User: The target is a putative nucleotidyltransferase from Bacteroidota, possibly a single domain of it: MEIINIHTKTLERLCQKYSVKRMYVFGSVTTPLFTQESDLDFLIDFDDKLDFATYANNFFLLQEELSNLFHRKIDLITEKSLRNPYLIESINASKKMIYGSE

The starting nanobody, numbered sequentially along its chain, is: QVQLAESGGGLVQAGGSLRLSCAASGRTESLLVMGWFRQAPGKERDFVAGINVGSGSTYYADSVKGRFTITRDNYKNTLYLQMDSLKPEDTAVYYCKGLYRDPYTGLLATVWGQGTLVTVSS

Folding the sequences together gives this model.
Amino acid sequence: MEIINIHTKTLERLCQKYSVKRMYVFGSVTTPLFTQESDLDFLIDFDDKLDFATYANNFFLLQEELSNLFHRKIDLITEKSLRNPYLIESINASKKMIYGSE
Amino acid sequence: QVQLAESGGGLVQAGGSLRLSCAASGRTESLLVMGWFRQAPGKERDFVAGINVGSGSTYYADSVKGRFTITRDNYKNTLYLQMDSLKPEDTAVYYCKGLYRDPYTGLLATVWGQGTLVTVSS
């Protein structure tokens, strides 16, 4: 979690730039098992008013900006694309909100 | 699944032009966005240009606006980057990237090509 906390202002700017309503981290970054070699897992929800073209472009660009910020592979998942109940439960068990509100 | 293959890189003098190609194959109907990124030695991978497959809308990094043009041939599933007025700082490995919907998970997924080297000499 420390790596997330030192970039809070940049993450807020990126969320505003790409119309992200909520952002969470989940998985290894929330555990002692996180290393310099670990991927970062983000769960996001975009503004509901985005058309599909803007939604897709923002996902495409945001993933690379996060990769550059953290110098590692970024796994980026949208809440609207989640369908597997076991994956949803696993993510909900570890997720921590880093931007936005319910 | 989707595969991407770049071509068209090479050595060119400053002020010159090159055209890069990125051929997409596999389940290309699932592609949503395609784009070009570049990585100079010792630098991070930077966005260059993108195109939304559905709407045809294009986007450019400020450093290439007015010099580079992204286009896509829908029938050939091939992405192009026309690079004009090349500068030494454009020297990089250029990568094609695609965003698609993974049919197994339903999640958005990305794919990269292998890269093609562009060298611009002064």

Model: All the structures here, and all gains, losses and ties in binding, are computed rather than measured.

User: Is the nanobody a worse binder with L107I than without it?

Model: Yes, it is predicted to bind far worse. L107, in the binder's CDR3, rests against the target's I77 and S81, whereas isoleucine loses I77 and only grazes S81. The two side chains are equally large and hydrophobic, but isoleucine branches closer to the backbone, so this spot probably depends on leucine's shape. The starting design remains the best so far.

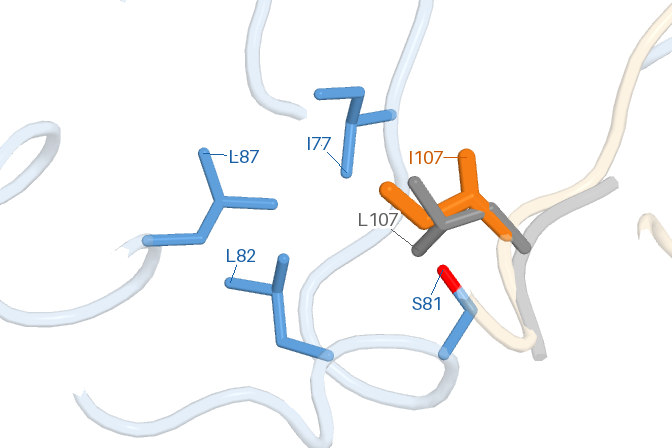
L107I near the target's I77, S81, L82 and L87, with the old side chain in gray, the new one in orange and target residues in blue. Dashes in these pictures mark polar contacts in a single prediction; the description keeps to bonds found in a majority of the models.

User: Which direction does binding move with N52Y?

Model: Sharply downward, according to the prediction. The binder's N52, in CDR2, lies against the target's A53 and hydrogen bonds to its backbone. Tyrosine keeps touching A53 and reaches the target's F52, but the hydrogen bond is gone, as is the salt bridge from the binder's K97 to the target's E64. The ring's extra contact seems a poor trade for those polar interactions, and N52 stays.

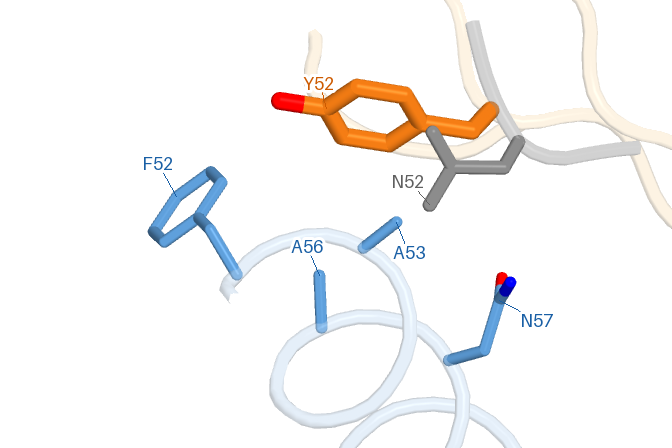
N52Y with the target's F52, A53, A56 and N57.

User: Does S55N + K97D weaken the interaction with the target?

Model: Yes, it is predicted to weaken it greatly, and the variant has no reliable bound pose. The binder's S55, in CDR2, only brushes the target's A53, but K97 in CDR3 does a lot. It lies against the target's F60, hydrogen bonds to that residue's backbone and to Q63, and forms a salt bridge with E64. Aspartate would bring a short, negative side chain toward that glutamate. This makes K97D the likelier cause, though the mutations are not separated here. Neither is kept.

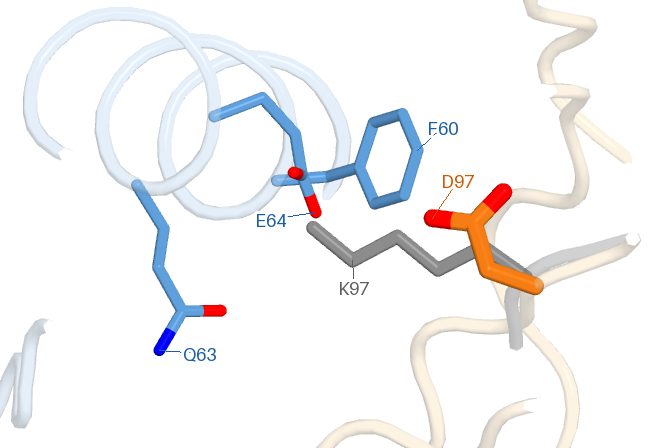
K97D with the target's F60, Q63 and E64.

User: Does G106N + T110Y make a worse binder than the best design so far?

Model: Yes, predicted binding is worse. In CDR3, the binder's T110 hydrogen bonds to the target's Q63, while tyrosine finds no stable partner. Position 106 swaps a faint contact with the target's S81 for an equally faint one with F52.

The whole binder also shifts. Its L32 gains contact with the target's A53 and A56, and its V33 with N57. Meanwhile its framework residues E44 and R45 let go of the target's N68, and F47 leaves L61. Those losses may outweigh the gains, but either mutation could drive the shift, and both are dropped.

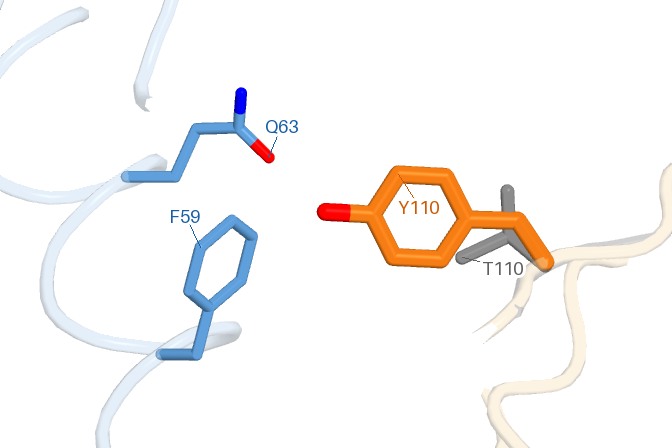
T110Y with the target's F59 and Q63, the old binder overlaid on the new pose.

User: Which way does binding go with M34Q + D102S?

Model: Steeply down in the prediction, and the contacts do not explain why. The binder's position 34, in CDR1, just grazes the target's F60 as either residue, and position 102, in CDR3, has no lasting target contact either way. The binder's V33 even gains contact with the target's N57. Position 34 usually points into a nanobody's core, where polar glutamine might be unwelcome, but that is conjecture. The starting design stays.

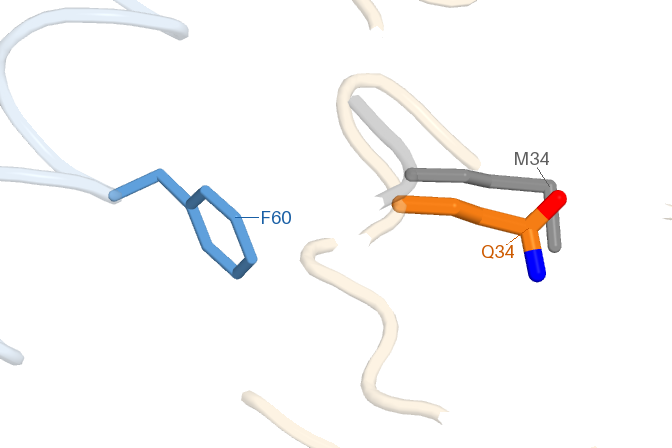
M34Q with the target's F60.

User: Is the interaction weakened by L32F + L99E?

Model: Yes, the prediction is much weaker, with no trustworthy pose. The binder's L32, in CDR1, touches the target's F52, and L99, in CDR3, nestles against A56, F59 and F60. Burying a charged glutamate in that hydrophobic patch should be costly, although the larger ring at 32 could contribute too. The pair is discarded.

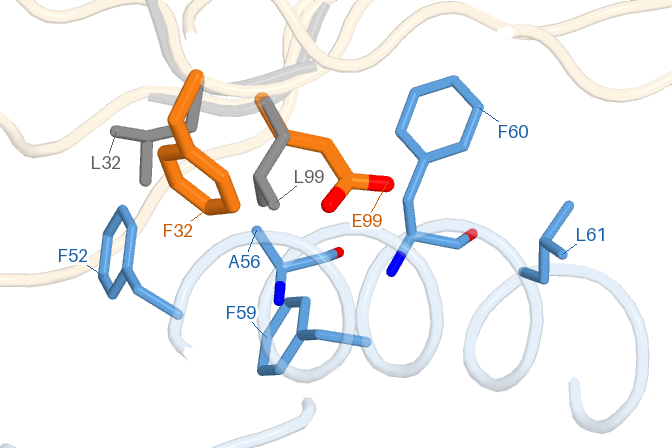
L32F + L99E with the target's F52, A56, F59, F60 and L61, the variant overlaid on the earlier design's pose.

User: Is the nanobody a worse binder after L32M?

Model: No, it is predicted to bind better. Methionine keeps leucine's contact with the target's F52 and adds one with A56. Its longer, unbranched side chain is still hydrophobic and can plausibly bend to cover both residues. This variant becomes the best design so far, and the next builds on it.

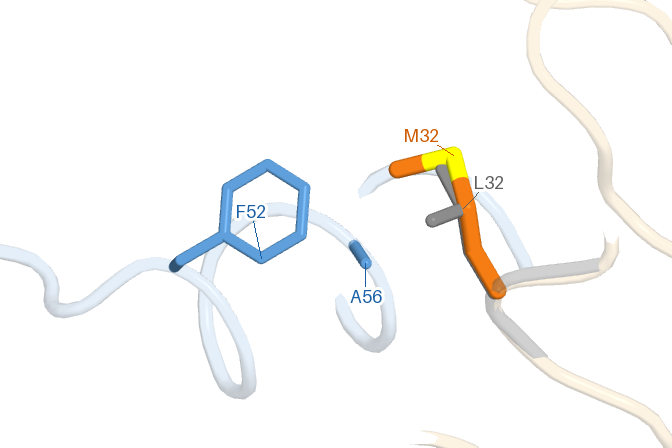
L32M with the target's F52 and A56.

User: In which direction does L99F move binding?

Model: Far downward in the model, which cannot settle on a bound pose. Phenylalanine is hydrophobic like the leucine it replaces, but larger and more rigid. The space among the target's A56, F59 and F60 may not accommodate that shape. L99 is retained.

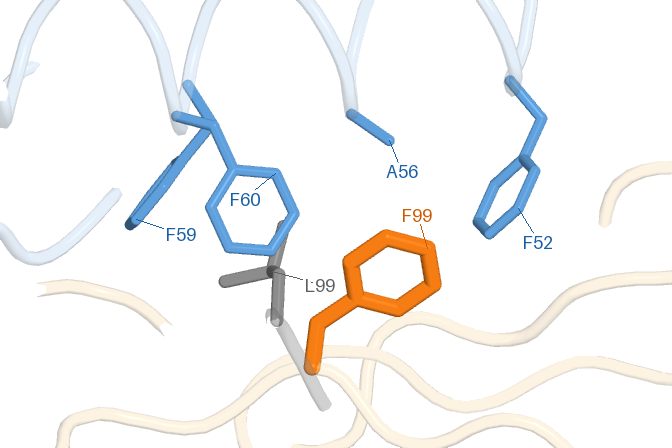
L99F with the target's F52, A56, F59 and F60.

User: Does N52S + S55M weaken the interaction?

Model: Yes, by a large predicted margin. In the best design so far, the binder's N52 hydrogen bonds to both the backbone of the target's A53 and to N57. The shorter serine makes neither bond and hardly reaches A53, while methionine at 55 has no consistent target contact.

Elsewhere, the binder's Y59 loses its hydrogen bond to the target's N57, K97 loses its bond to the F60 backbone, and L108 comes away from the target's Y55. Together with N52Y, this suggests asparagine helps seat the binder, though S55M may share the blame. Neither mutation goes forward.

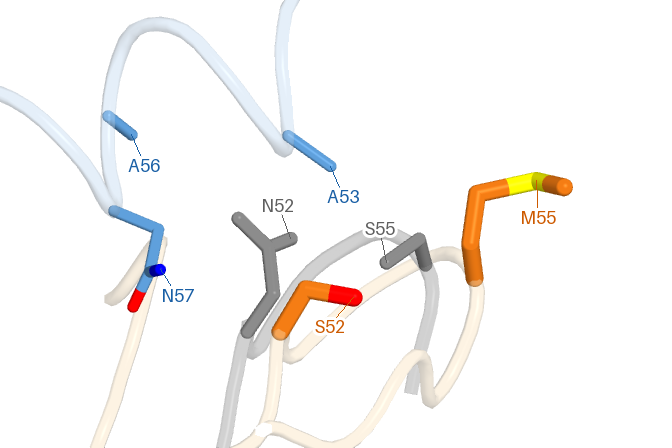
N52S + S55M with the target's A53, A56 and N57.

User: Does K97L leave a worse binder than the best design so far?

Model: Yes, a far worse one by prediction, with no dependable pose. Leucine could in principle lie against the target's F60, as lysine does, but it can neither hydrogen bond to the F60 backbone nor pair with E64. Since this mutation stands alone and adds no negative charge, it suggests that losing lysine's positive tip is damaging enough. K97 stays.

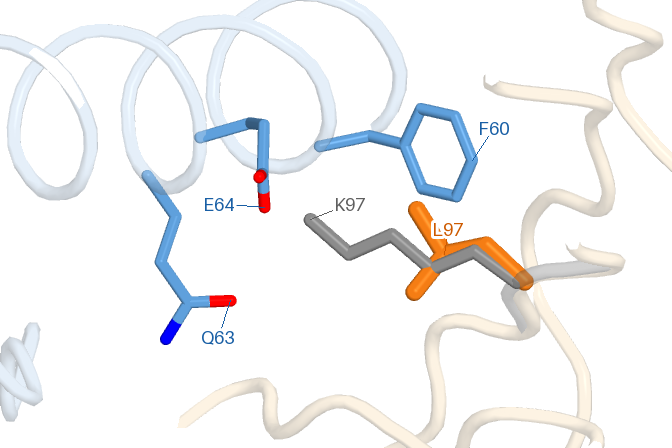
K97L with the target's F60, Q63 and E64, the variant overlaid on the earlier design's pose.

User: Where does binding go with L99M?

Model: A long way down in the prediction, again without a convincing pose. Methionine is close to leucine in size, so excess bulk cannot account for both this result and L99F. The patch formed by the target's A56, F59 and F60 seems to prefer leucine's particular branched shape. The design carrying only L32M remains the best so far.

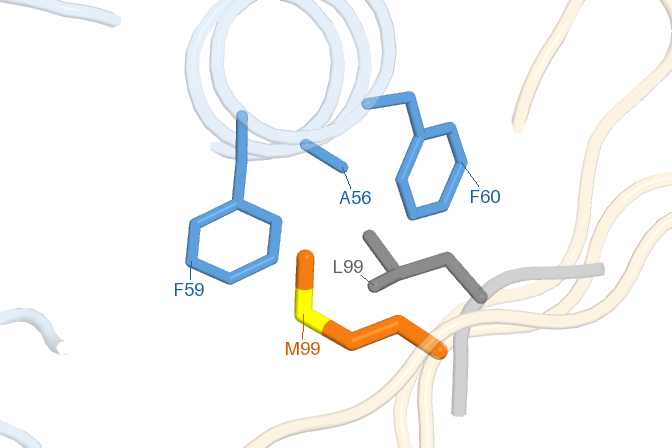
L99M with the target's A56, F59 and F60.

User: Does M34L + S55D weaken the interaction?

Model: No, the modelled interaction tightens, for reasons the contacts do not reveal. Before and after, the binder's position 34 only skims the target's F60, and position 55 only skims A53. Leucine might sit better in the nanobody's core, or aspartate might steady CDR2, but neither can be credited alone. Both join L32M in the new best design so far.

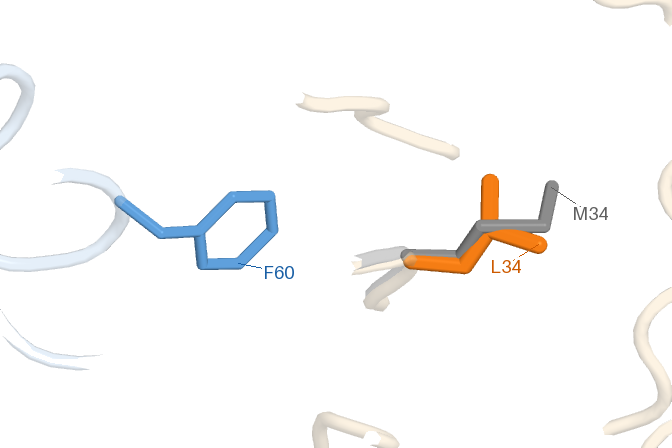
M34L with the target's F60.

User: Is the binder worse with G98Y?

Model: No, it is predicted to bind about the same. Despite its size, tyrosine at this CDR3 position makes only the marginal contact with the target's F60 that glycine does, so the ring probably points away from the interface. The binder's K97 picks up a hydrogen bond to the target's Q63 without a clear benefit. The mutation is not carried forward.

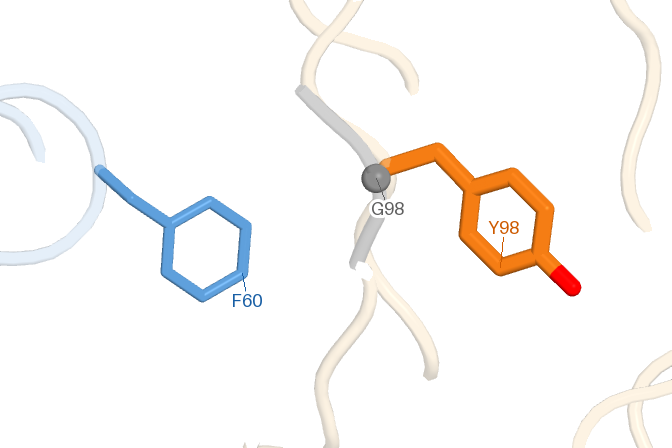
G98Y with the target's F60.

User: Which direction does V33I take binding?

Model: Strongly downward in the prediction. The binder's V33, in CDR1, sits against the target's A56 and F60. Isoleucine keeps both and adds N57, and the binder's R45 gains a salt bridge with the target's E64, so the contacts alone do not account for the drop. Perhaps the extra carbon crowds a spot that valine already fills. V33 stays.

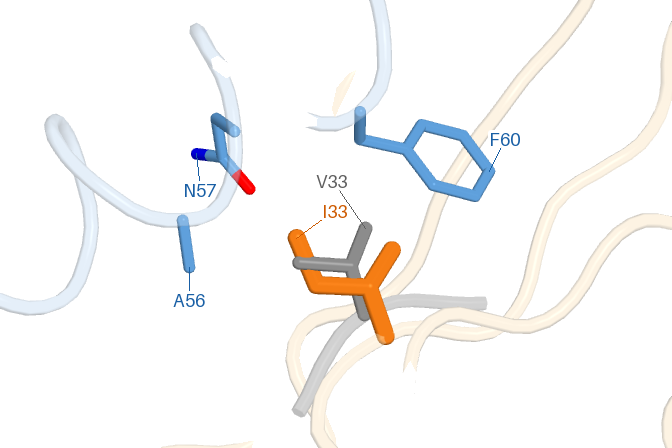
V33I with the target's A56, N57 and F60.

User: Does Y59F weaken the interaction?

Model: No, it is predicted to strengthen it. The binder's Y59, in CDR2, touches the target's N57 and hydrogen bonds to it. Phenylalanine gives up that bond but stays against N57 and also meets the target's F60 and L61. Without the hydroxyl, the ring appears free to settle onto this hydrophobic surface.

Elsewhere, the binder's N52 now lies against the target's N57, and K97 rests on E64, regaining a salt bridge that the preceding design lacks. Y59F is added to the best design so far.

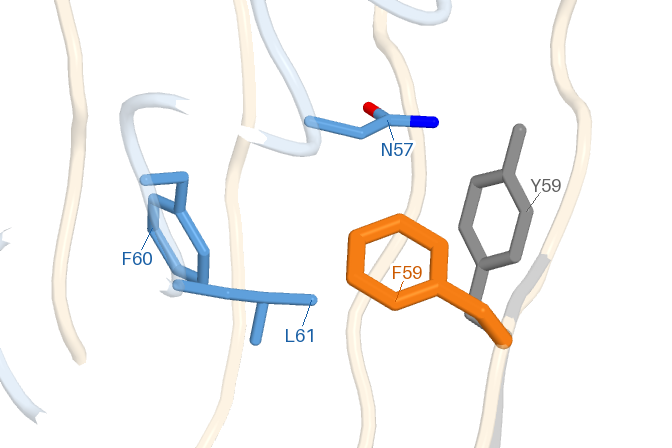
Y59F with the target's N57, F60 and L61.

User: Does M32F give a worse binder than the best design so far?

Model: Yes, it is expected to bind worse. Phenylalanine holds on to the target's F52 but loses A56, leaving the same contact that leucine makes. Of these residues, only methionine reaches both, which suggests that flexibility matters more here than bulk. M32 is kept.

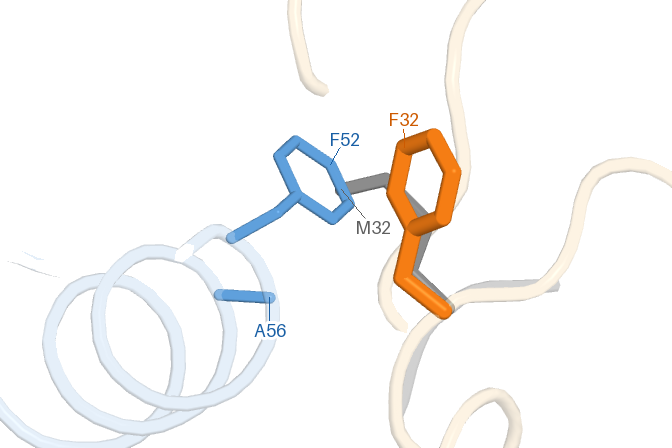
M32F with the target's F52 and A56.

User: Which design is best overall?

Model: The one carrying L32M + M34L + S55D + Y59F. It is predicted to bind far better than the starting nanobody, and its modelled interface is confident. Its sequence is: QVQLAESGGGLVQAGGSLRLSCAASGRTESLMVLGWFRQAPGKERDFVAGINVGDGSTFYADSVKGRFTITRDNYKNTLYLQMDSLKPEDTAVYYCKGLYRDPYTGLLATVWGQGTLVTVSS

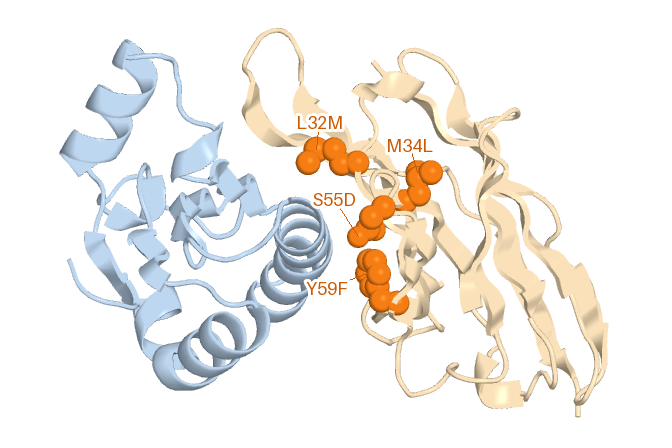
The final complex, with the target in pale blue, the binder in pale orange and the side chains that differ from the start as orange spheres.

User: What does this target want from a binder?

Model: The predictions favor closely fitted hydrophobic side chains on the helical surface around the target's F52, A56, F59, F60 and L61. On the binder, that means flexible methionine at 32, small valine at 33, phenylalanine at 59 and leucine at 99, with another leucine at 107 against the target's I77 and S81. They also favor L34 and D55 as a pair, for unclear reasons.

Among polar residues, they favor the binder's N52 for hydrogen bonds to the target's A53 backbone and N57, and K97 for the F60 backbone and the charge of E64. T110 bonding to the target's Q63 looks worth keeping, on less direct evidence. The binder's L108 and its framework residues F37, E44, R45, F47 and W112 complete the modelled interface, though no variant changes them.

The predictions argue against removing the positive charge at 97, placing an aromatic ring at 32, 52 or 99, and treating similar hydrophobic residues as interchangeable at 33, 99 or 107. At those last positions, even a small change of shape brings a large predicted loss.